Mutating a minibinder against a bacterial anti-sigma factor antagonist

The target is a bacterial anti-sigma factor antagonist.

Target sequence: MDKNINGSKGPANQLGSFSIETSEDTVMRYKPVDSTNISEVRGEAEKTDIVVLKISGTIDLLTASEFQQYAMDYITKGFKYLLLDFTKLDFIDSMGLSTVLMLYQKLLESGGRMLIINPKPSIMVVLKITKVNQKILVFGTIDEAKAHIADDGQKR

Starting binder sequence: MMSFEDFAEMLRLAKEYFRETGDYEEADEYIAAAVRYFFFGGDEEDERLLEELKERIRRFRRRR

The predicted pose of the binder on its target:
């Protein structure tokens, strides 16, 4: 008897564990300018707003709508960088992945970017199999992501 | 080619499939097929899965 008939409930009956810790920050993006217009290198860099969403539990068929609404509120406010901190993310299913990709697309349309931070090995396997990591950059730490954001302004 | 509206509809149909059957794994497979098709080009197998989903939902709706 495997968990057998009772165990057939699977993840669907245990979905819905979800919470977000939020932090907002500003990153100085060093803008590429011609040399005649650079008056102060650091003092004239462009500021850009980032929000870090540290997600605990699951993004799944039952929780994805709440996650989407929460993230969309920041996109609507004009945050250009949405950093998804997956340190405490235990599970993501296809609905969760679809939601992440839809938010990513929305950010691109507004001139912003989505970045993923510190996924567990099991989550990173999912991101690779689904090729999400080919569209959305993954970093080991928030500081690495912030360094990328600062440098991104130079690449334009 | 699948429009964003068609993609959103496929997600709604997959949720309905889950409500009707309790089959989370199959619902997830349908959603995965929709994601592959809309964001990553997809293939004939993804198309067949999405057509299967539509047909199964039509059958459920006929039964009320």
């Amino acid at each position: 008897m495997d968990k057998n008939i009772n165990g057939s409930k699977g993840p669907a009956n245990q979905l819905g564990s979800f919470s977000i810790e939020t932090s907002e920050d500003t990153v100085m993006r060093y803008k590429p300018v011609d040399s005649t217009n650079i008056s102060e290198v650091r003092g004239e860099a462009e500021k850009t707003d980032i929000v870090v969403l540290k997600i605990s539990g699951t993004i799944d068929l039952l929780t994805a709508s709440e996650f989407q609404q929460y993230a969309m509120d920041y996109i609507t406010k004009g945050f250009k960088y949405l950093l998804l901190d997956f340190t405490k993310l235990d599970f993501i299913d296809s609905m969760g992945l679809s939601t992440v990709l839809m938010l990513y697309q929305k950010l691109l349309e507004s001139g912003g970017r989505m970045l993923i931070i510190n996924p567990k090995p099991s989550i990173m396997v999912v991101l690779k199999i689904t090729k999400v990591n080919q569209k959305i950059l993954v970093f080991g730490t928030i500081d690495e992501a912030k360094a990328h954001i600062a440098d991104d302004g130079q690449k334009r | 080619m699948m429009s964003f509206e068609d993609f959103a509809e496929m997600l709604r149909l997959a949720k309905e499939y889950f409500r009707e059957t309790g089959d989370y794994e199959e619902a997830d497979e349908y959603i995965a097929a929709a994601v592959r098709y809309f964001f990553f080009g997809g293939d004939e197998e993804d198309e067949r899965l999405l057509e299967e989903l539509k047909e199964r939902i039509r059958r459920f709706r006929r039964r009320r």

Every structure and every change in binding we discuss is a computed prediction, and none has been measured.

1. We begin with F18Y/L50I. Binder F18, in helix 1, rests against target L61, while L50, in helix 3, makes no lasting contact with the target. Compared with the starting design, this mutant is predicted to enhance affinity, so it becomes the template, the best design so far and the one we mutate next. Y18 still rests on L61 and I50 stays out of contact, so the contacts do not explain the gain.

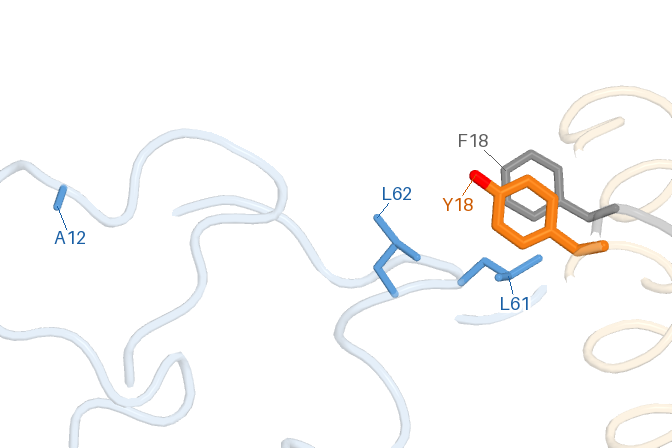
F18Y near target A12, L61 and L62, with the old side chain in gray, the new one in orange and target residues in blue. Only one of the repeated predictions is pictured each time, with dashes for its possible hydrogen bonds; the discussion ignores those that don't recur across predictions.

2. Y18F/F60I restores the phenylalanine beside target L61 and changes a helix 3 residue outside the interface. What this does to predicted binding is essentially nothing, and we keep the template. F18 touches L61, and binder Y24 picks up target P11. The hydroxyl at position 18 seems dispensable, so we should hesitate to credit it for the earlier gain.

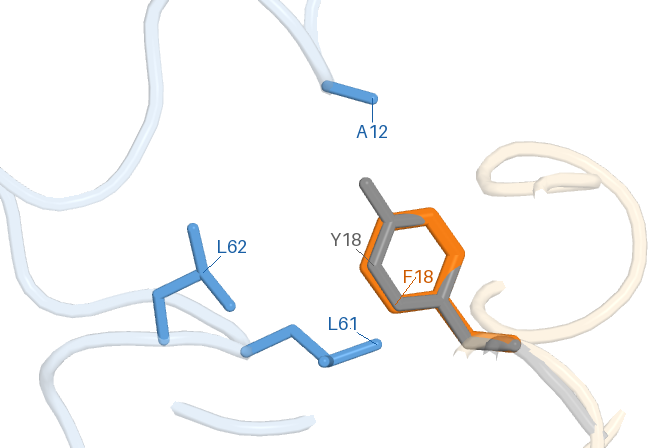
Y18F beside target A12, L61 and L62.

3. Now the binder is changed by F39Q/F40I, in helix 2. F39 lies against target L101 and K135, and F40 against K131 and K135. What follows in the prediction is severe impairment. Q39 keeps its neighbors and adds hydrogen bonds to K135 and the target's T130 backbone, but I40 reaches only K131, and binder L11 and D28 lose some packing. New hydrogen bonds apparently cannot replace two broad rings lying on leucine and the greasy stems of lysines.

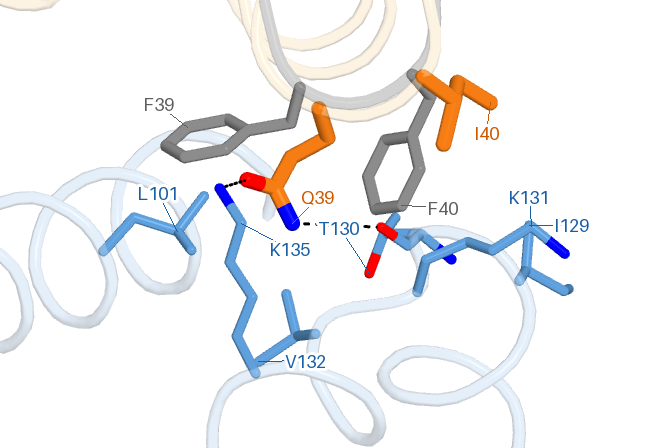
F39Q/F40I among target L101, T130, K131 and K135.

4. Binder L11 touches target M95 and S98, and binder V35 also touches S98. If we make L11H/V35S, the binder is expected to bind about equally well, so the template stands. Both new residues hydrogen-bond to S98, and H11 keeps M95 and reaches target M102, while binder F7 loses S98 and E25 gains target K9. The serine seems to accept polar partners, perhaps because hydrogen bonds repay the lost hydrophobic contact.

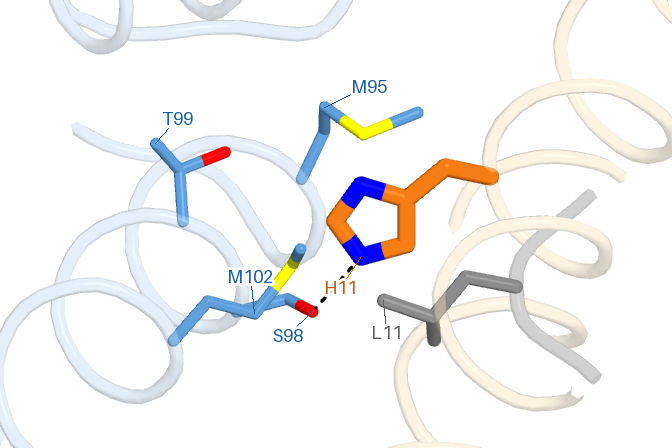
L11H with target M95, S98 and M102.

5. Next comes D28E/F39N. Binder D28, in helix 2, hydrogen-bonds to target S94 through both side-chain and backbone atoms, despite the like charge of target D93 nearby; F39 covers L101 and K135. Our model suggests that this pair greatly hinders recognition. No reliable bound structure emerges. A longer acid may misplace the hydrogen bonds, and asparagine offers little hydrophobic surface, but we cannot apportion the blame.

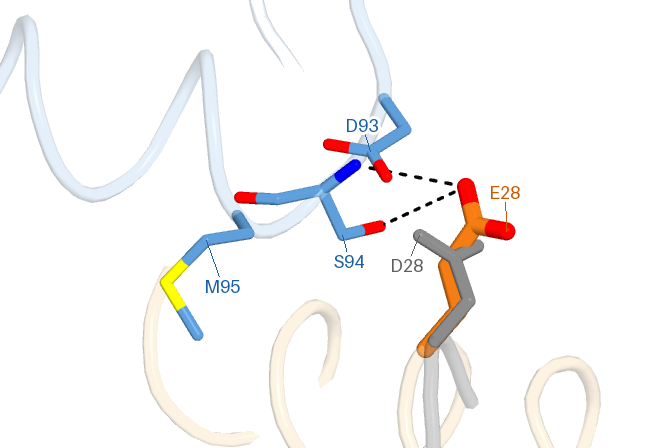
D28E beside target D93, S94 and M95.

6. F4Y/F39I alters a helix 1 ring touching target M102, along with the ring on L101 and K135. Compared with the template, it is predicted to reduce affinity sharply. Y4 keeps M102, whereas I39 retains only K135, and binder D28 packs less against S94. The lost L101 contact is a plausible cause, suggesting that hydrophobicity without the right shape is insufficient at position 39.

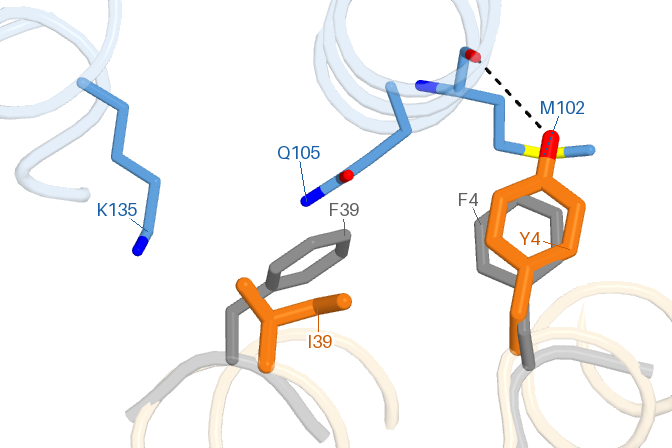
F4Y/F39I with target M102, Q105 and K135.

7. F7Y/Y24F adds one hydroxyl and removes another. Binder F7 sits on target S98 and M102; Y24, in helix 2, touches target L61 and hydrogen-bonds to D93. The predicted effect on binding is next to nothing, and the template stays. Y7 keeps M102 and hydrogen-bonds to S98, while F24 still touches D93 but loses the hydrogen bond and L61. Binder D28 also sheds packing on S94. Either these changes matter little or they cancel.

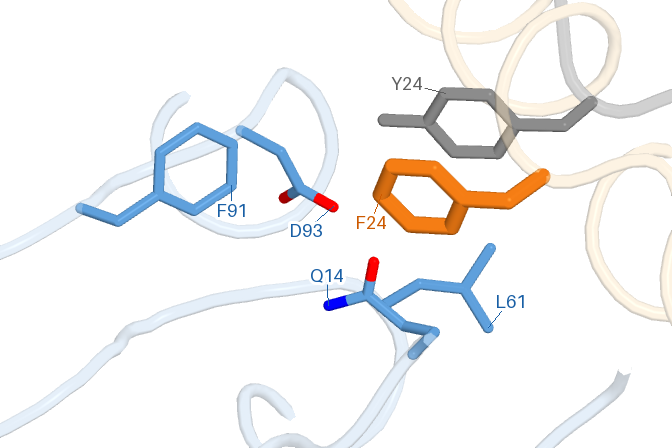
Y24F near target L61, F91 and D93.

8. With Y24F/F39Q, we change the tyrosine on target L61 and D93 together with the phenylalanine on L101 and K135. A large impairment of binding is predicted, and the model cannot place the binder with confidence. Since Y24F was tolerated alongside F7Y, suspicion falls mainly on losing the ring at 39.

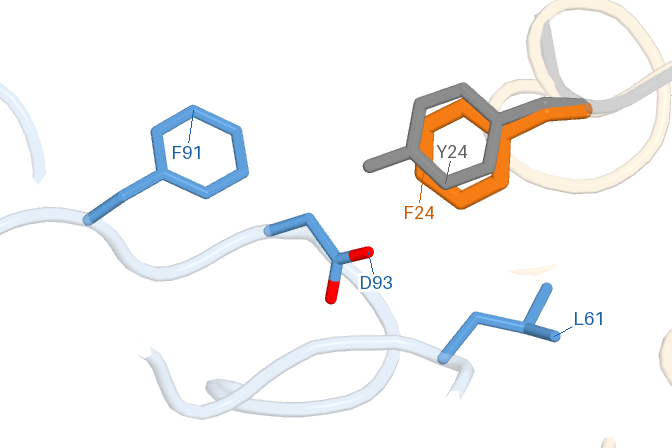
Y24F by target L61, F91 and D93, with the mutant laid onto the template's pose.

9. Binder K15, in helix 1, and I31, in helix 2, both touch target M95, and I31 also meets S94. If we make K15I/I31Y, the binder is expected to bind far worse. There is no dependable complex to inspect. Tyrosine may be too bulky where I31 fits, or the branched isoleucine may be a poor substitute for lysine's long, flexible stem.

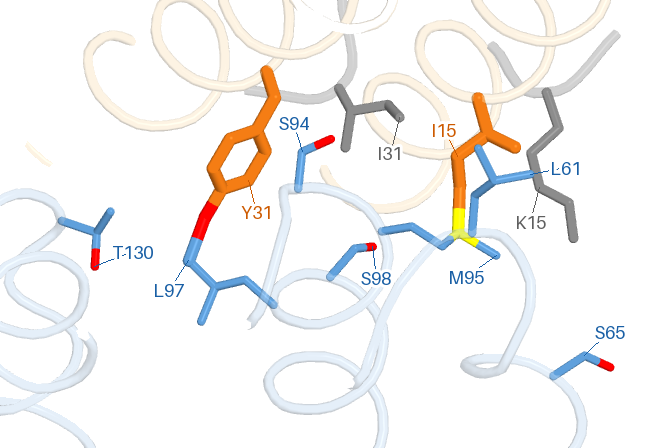
K15I/I31Y around target L61, S94, M95 and S98.

10. F4E/D6E changes the start of helix 1, where F4 touches target M102 and D6 has no persistent partner. Our model suggests that it enhances recognition, and this mutant becomes the template. E4 gives up M102 and forms a salt bridge with target K106, although target E109 is close by; E6 remains out of contact. The charge pair is the likely benefit, though we have not tested either mutation alone.

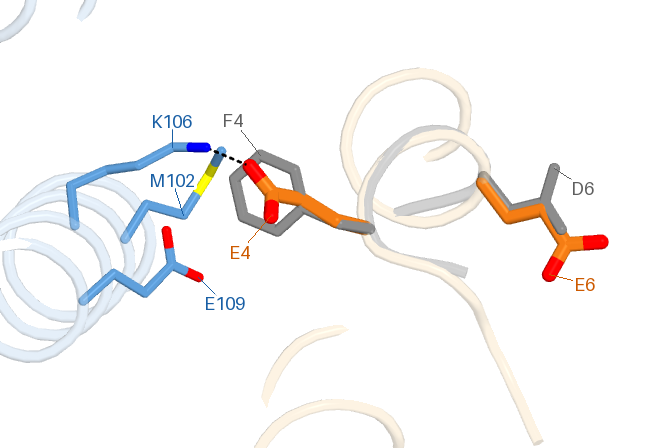
F4E/D6E with target M102, K106 and E109.

11. In E25M/F40L, binder E25 has no regular target contact, while F40 now spans target L101, K131 and K135. Against the new template, the pair is predicted to reduce affinity. M25 only grazes target P11, and L40 just brushes T130 and K135. Leucine probably cannot cover the surface that the ring does.

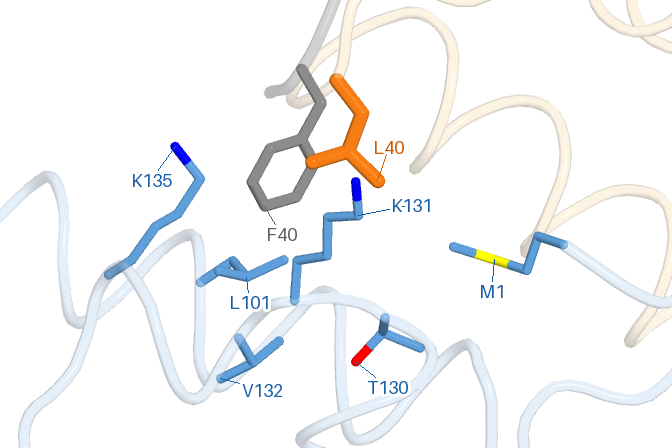
F40L among target L101, T130, K131 and K135.

12. E25A/F38Y changes that same noncontacting glutamate and a helix 2 ring that only skims target Q105. It does essentially nothing to predicted binding, and we leave it behind. A25 makes no lasting contact, and Y38 skims Q105 as before. Both positions look peripheral, which also points toward F40L as the trouble in the previous mutant.

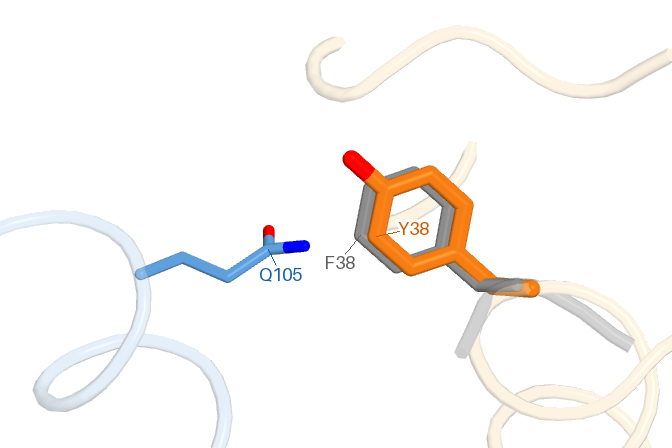
F38Y next to target Q105.

13. We now change the binder by V35P/F40V, where V35 touches target S98 and F40 covers L101, K131 and K135. A steep loss of binding is predicted, with no trustworthy docked arrangement. Proline lacks the backbone NH that a helix needs and may distort helix 2, while valine is much smaller than phenylalanine. Either could account for it.

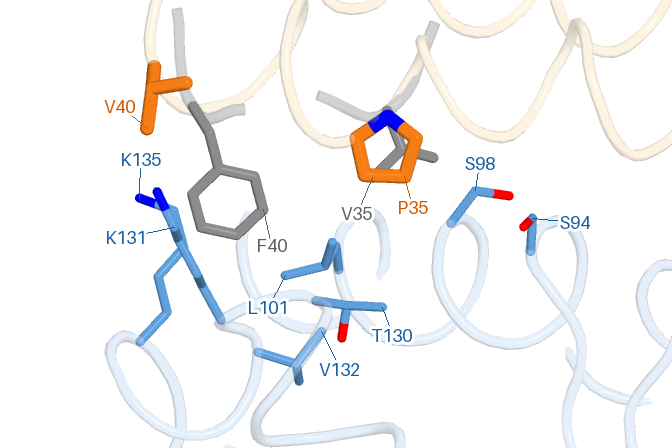
V35P/F40V near target S98, L101, K131 and K135, with the mutant laid onto the template's pose.

14. Binder L11 lies on target M95 and S98, and in this template Y18 reaches target P11, L15 and L61. With L11I/Y18L, the binder is expected to bind worse. I11 keeps only M95, and L18 only L61. Both cover less of the target, and because phenylalanine was tolerated at 18, the ring may be what matters there.

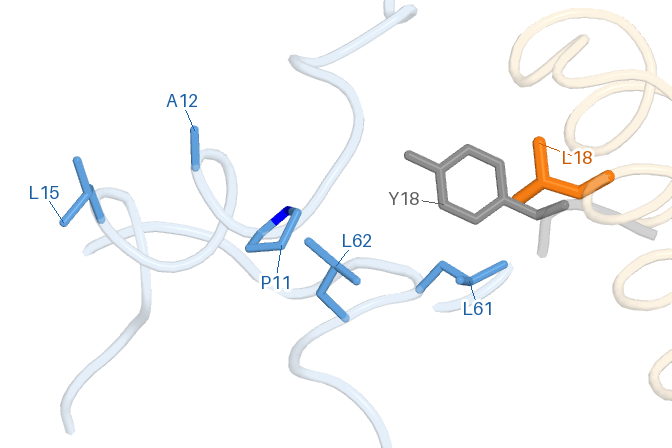
Y18L with target P11, L15 and L61.

15. M10L/I57V involves residues in helices 1 and 3, neither in steady contact with the target. Our model suggests that it leaves recognition about the same, so the template is unchanged. Neither replacement reaches the target, although binder L11 slips off S98. Conservative changes away from the interface seem to cost little here.

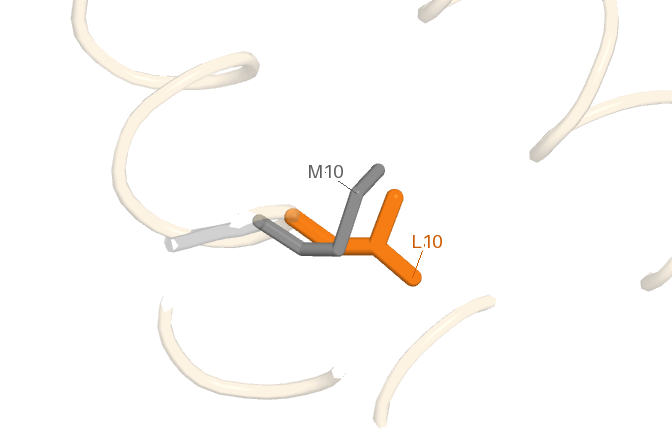
M10L, with no target residue close enough to be drawn.

16. D28Y/F39W enlarges both the aspartate bonded to target S94 and the phenylalanine, which in this template lies on target L101, M102 and Q105. It is predicted to reduce affinity drastically, and no convincing binding pose is found. Tyrosine probably disrupts the close hydrogen bonding at S94, and tryptophan may be too large. With both changed, we cannot say whether tryptophan alone would fit.

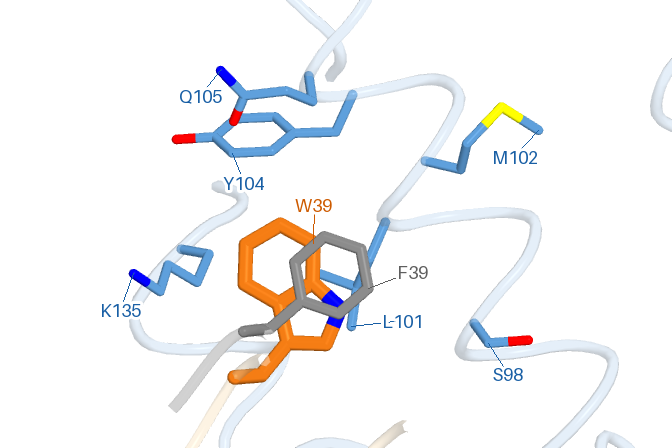
F39W among target L101, M102, Q105 and K135.

17. L11M/F39L replaces the leucine on target M95 and S98 and the ring on L101, M102 and Q105. The predicted effect is a heavy loss of binding, again without a credible complex. Position 11 tolerated histidine in an earlier pair, whereas every mutant lacking F39 fares badly, so F39L is the likelier cause.

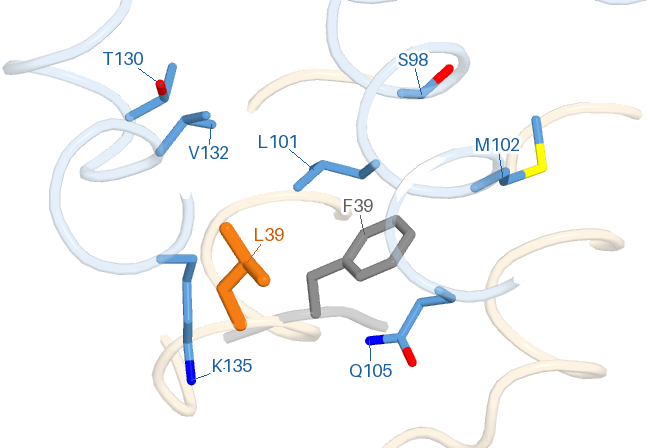
F39L among target L101, M102, Q105 and K135.

The best design is therefore mutant 10, carrying F4E/D6E/F18Y/L50I. It has a confidently modelled interface and is predicted to bind far better than the starting design.

Final binder sequence: MMSEEEFAEMLRLAKEYYRETGDYEEADEYIAAAVRYFFFGGDEEDERLIEELKERIRRFRRRR

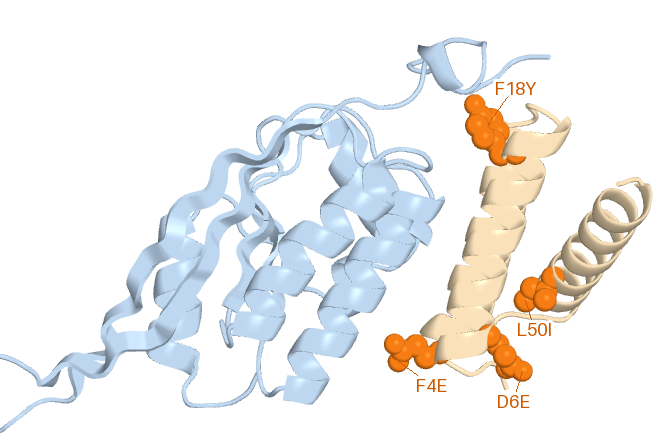
The final complex, with the target in pale blue, the binder in pale orange and the side chains that differ from the start as orange spheres.

So what does this target want? The predictions favor phenylalanines at binder positions 39 and 40, covering target L101, M102 and Q105 and the stems of K131 and K135. Every mutant replacing either ring does worse, although each carries a second mutation. They also favor an aromatic ring at 18 against target L61, and glutamate at 4 facing target K106.

In the middle, the favored design keeps the short D28 bonded to target S94, with L11, K15 and I31 around target M95. Hydrogen-bonding side chains appear acceptable at binder 7, 11 and 35, beside target S98, and position 24 tolerates phenylalanine as well as tyrosine, with no predicted gain from these swaps. The predictions argue against smaller or polar replacements for the two phenylalanines and, less firmly, against extra bulk at 28 or 31 and proline within helix 2.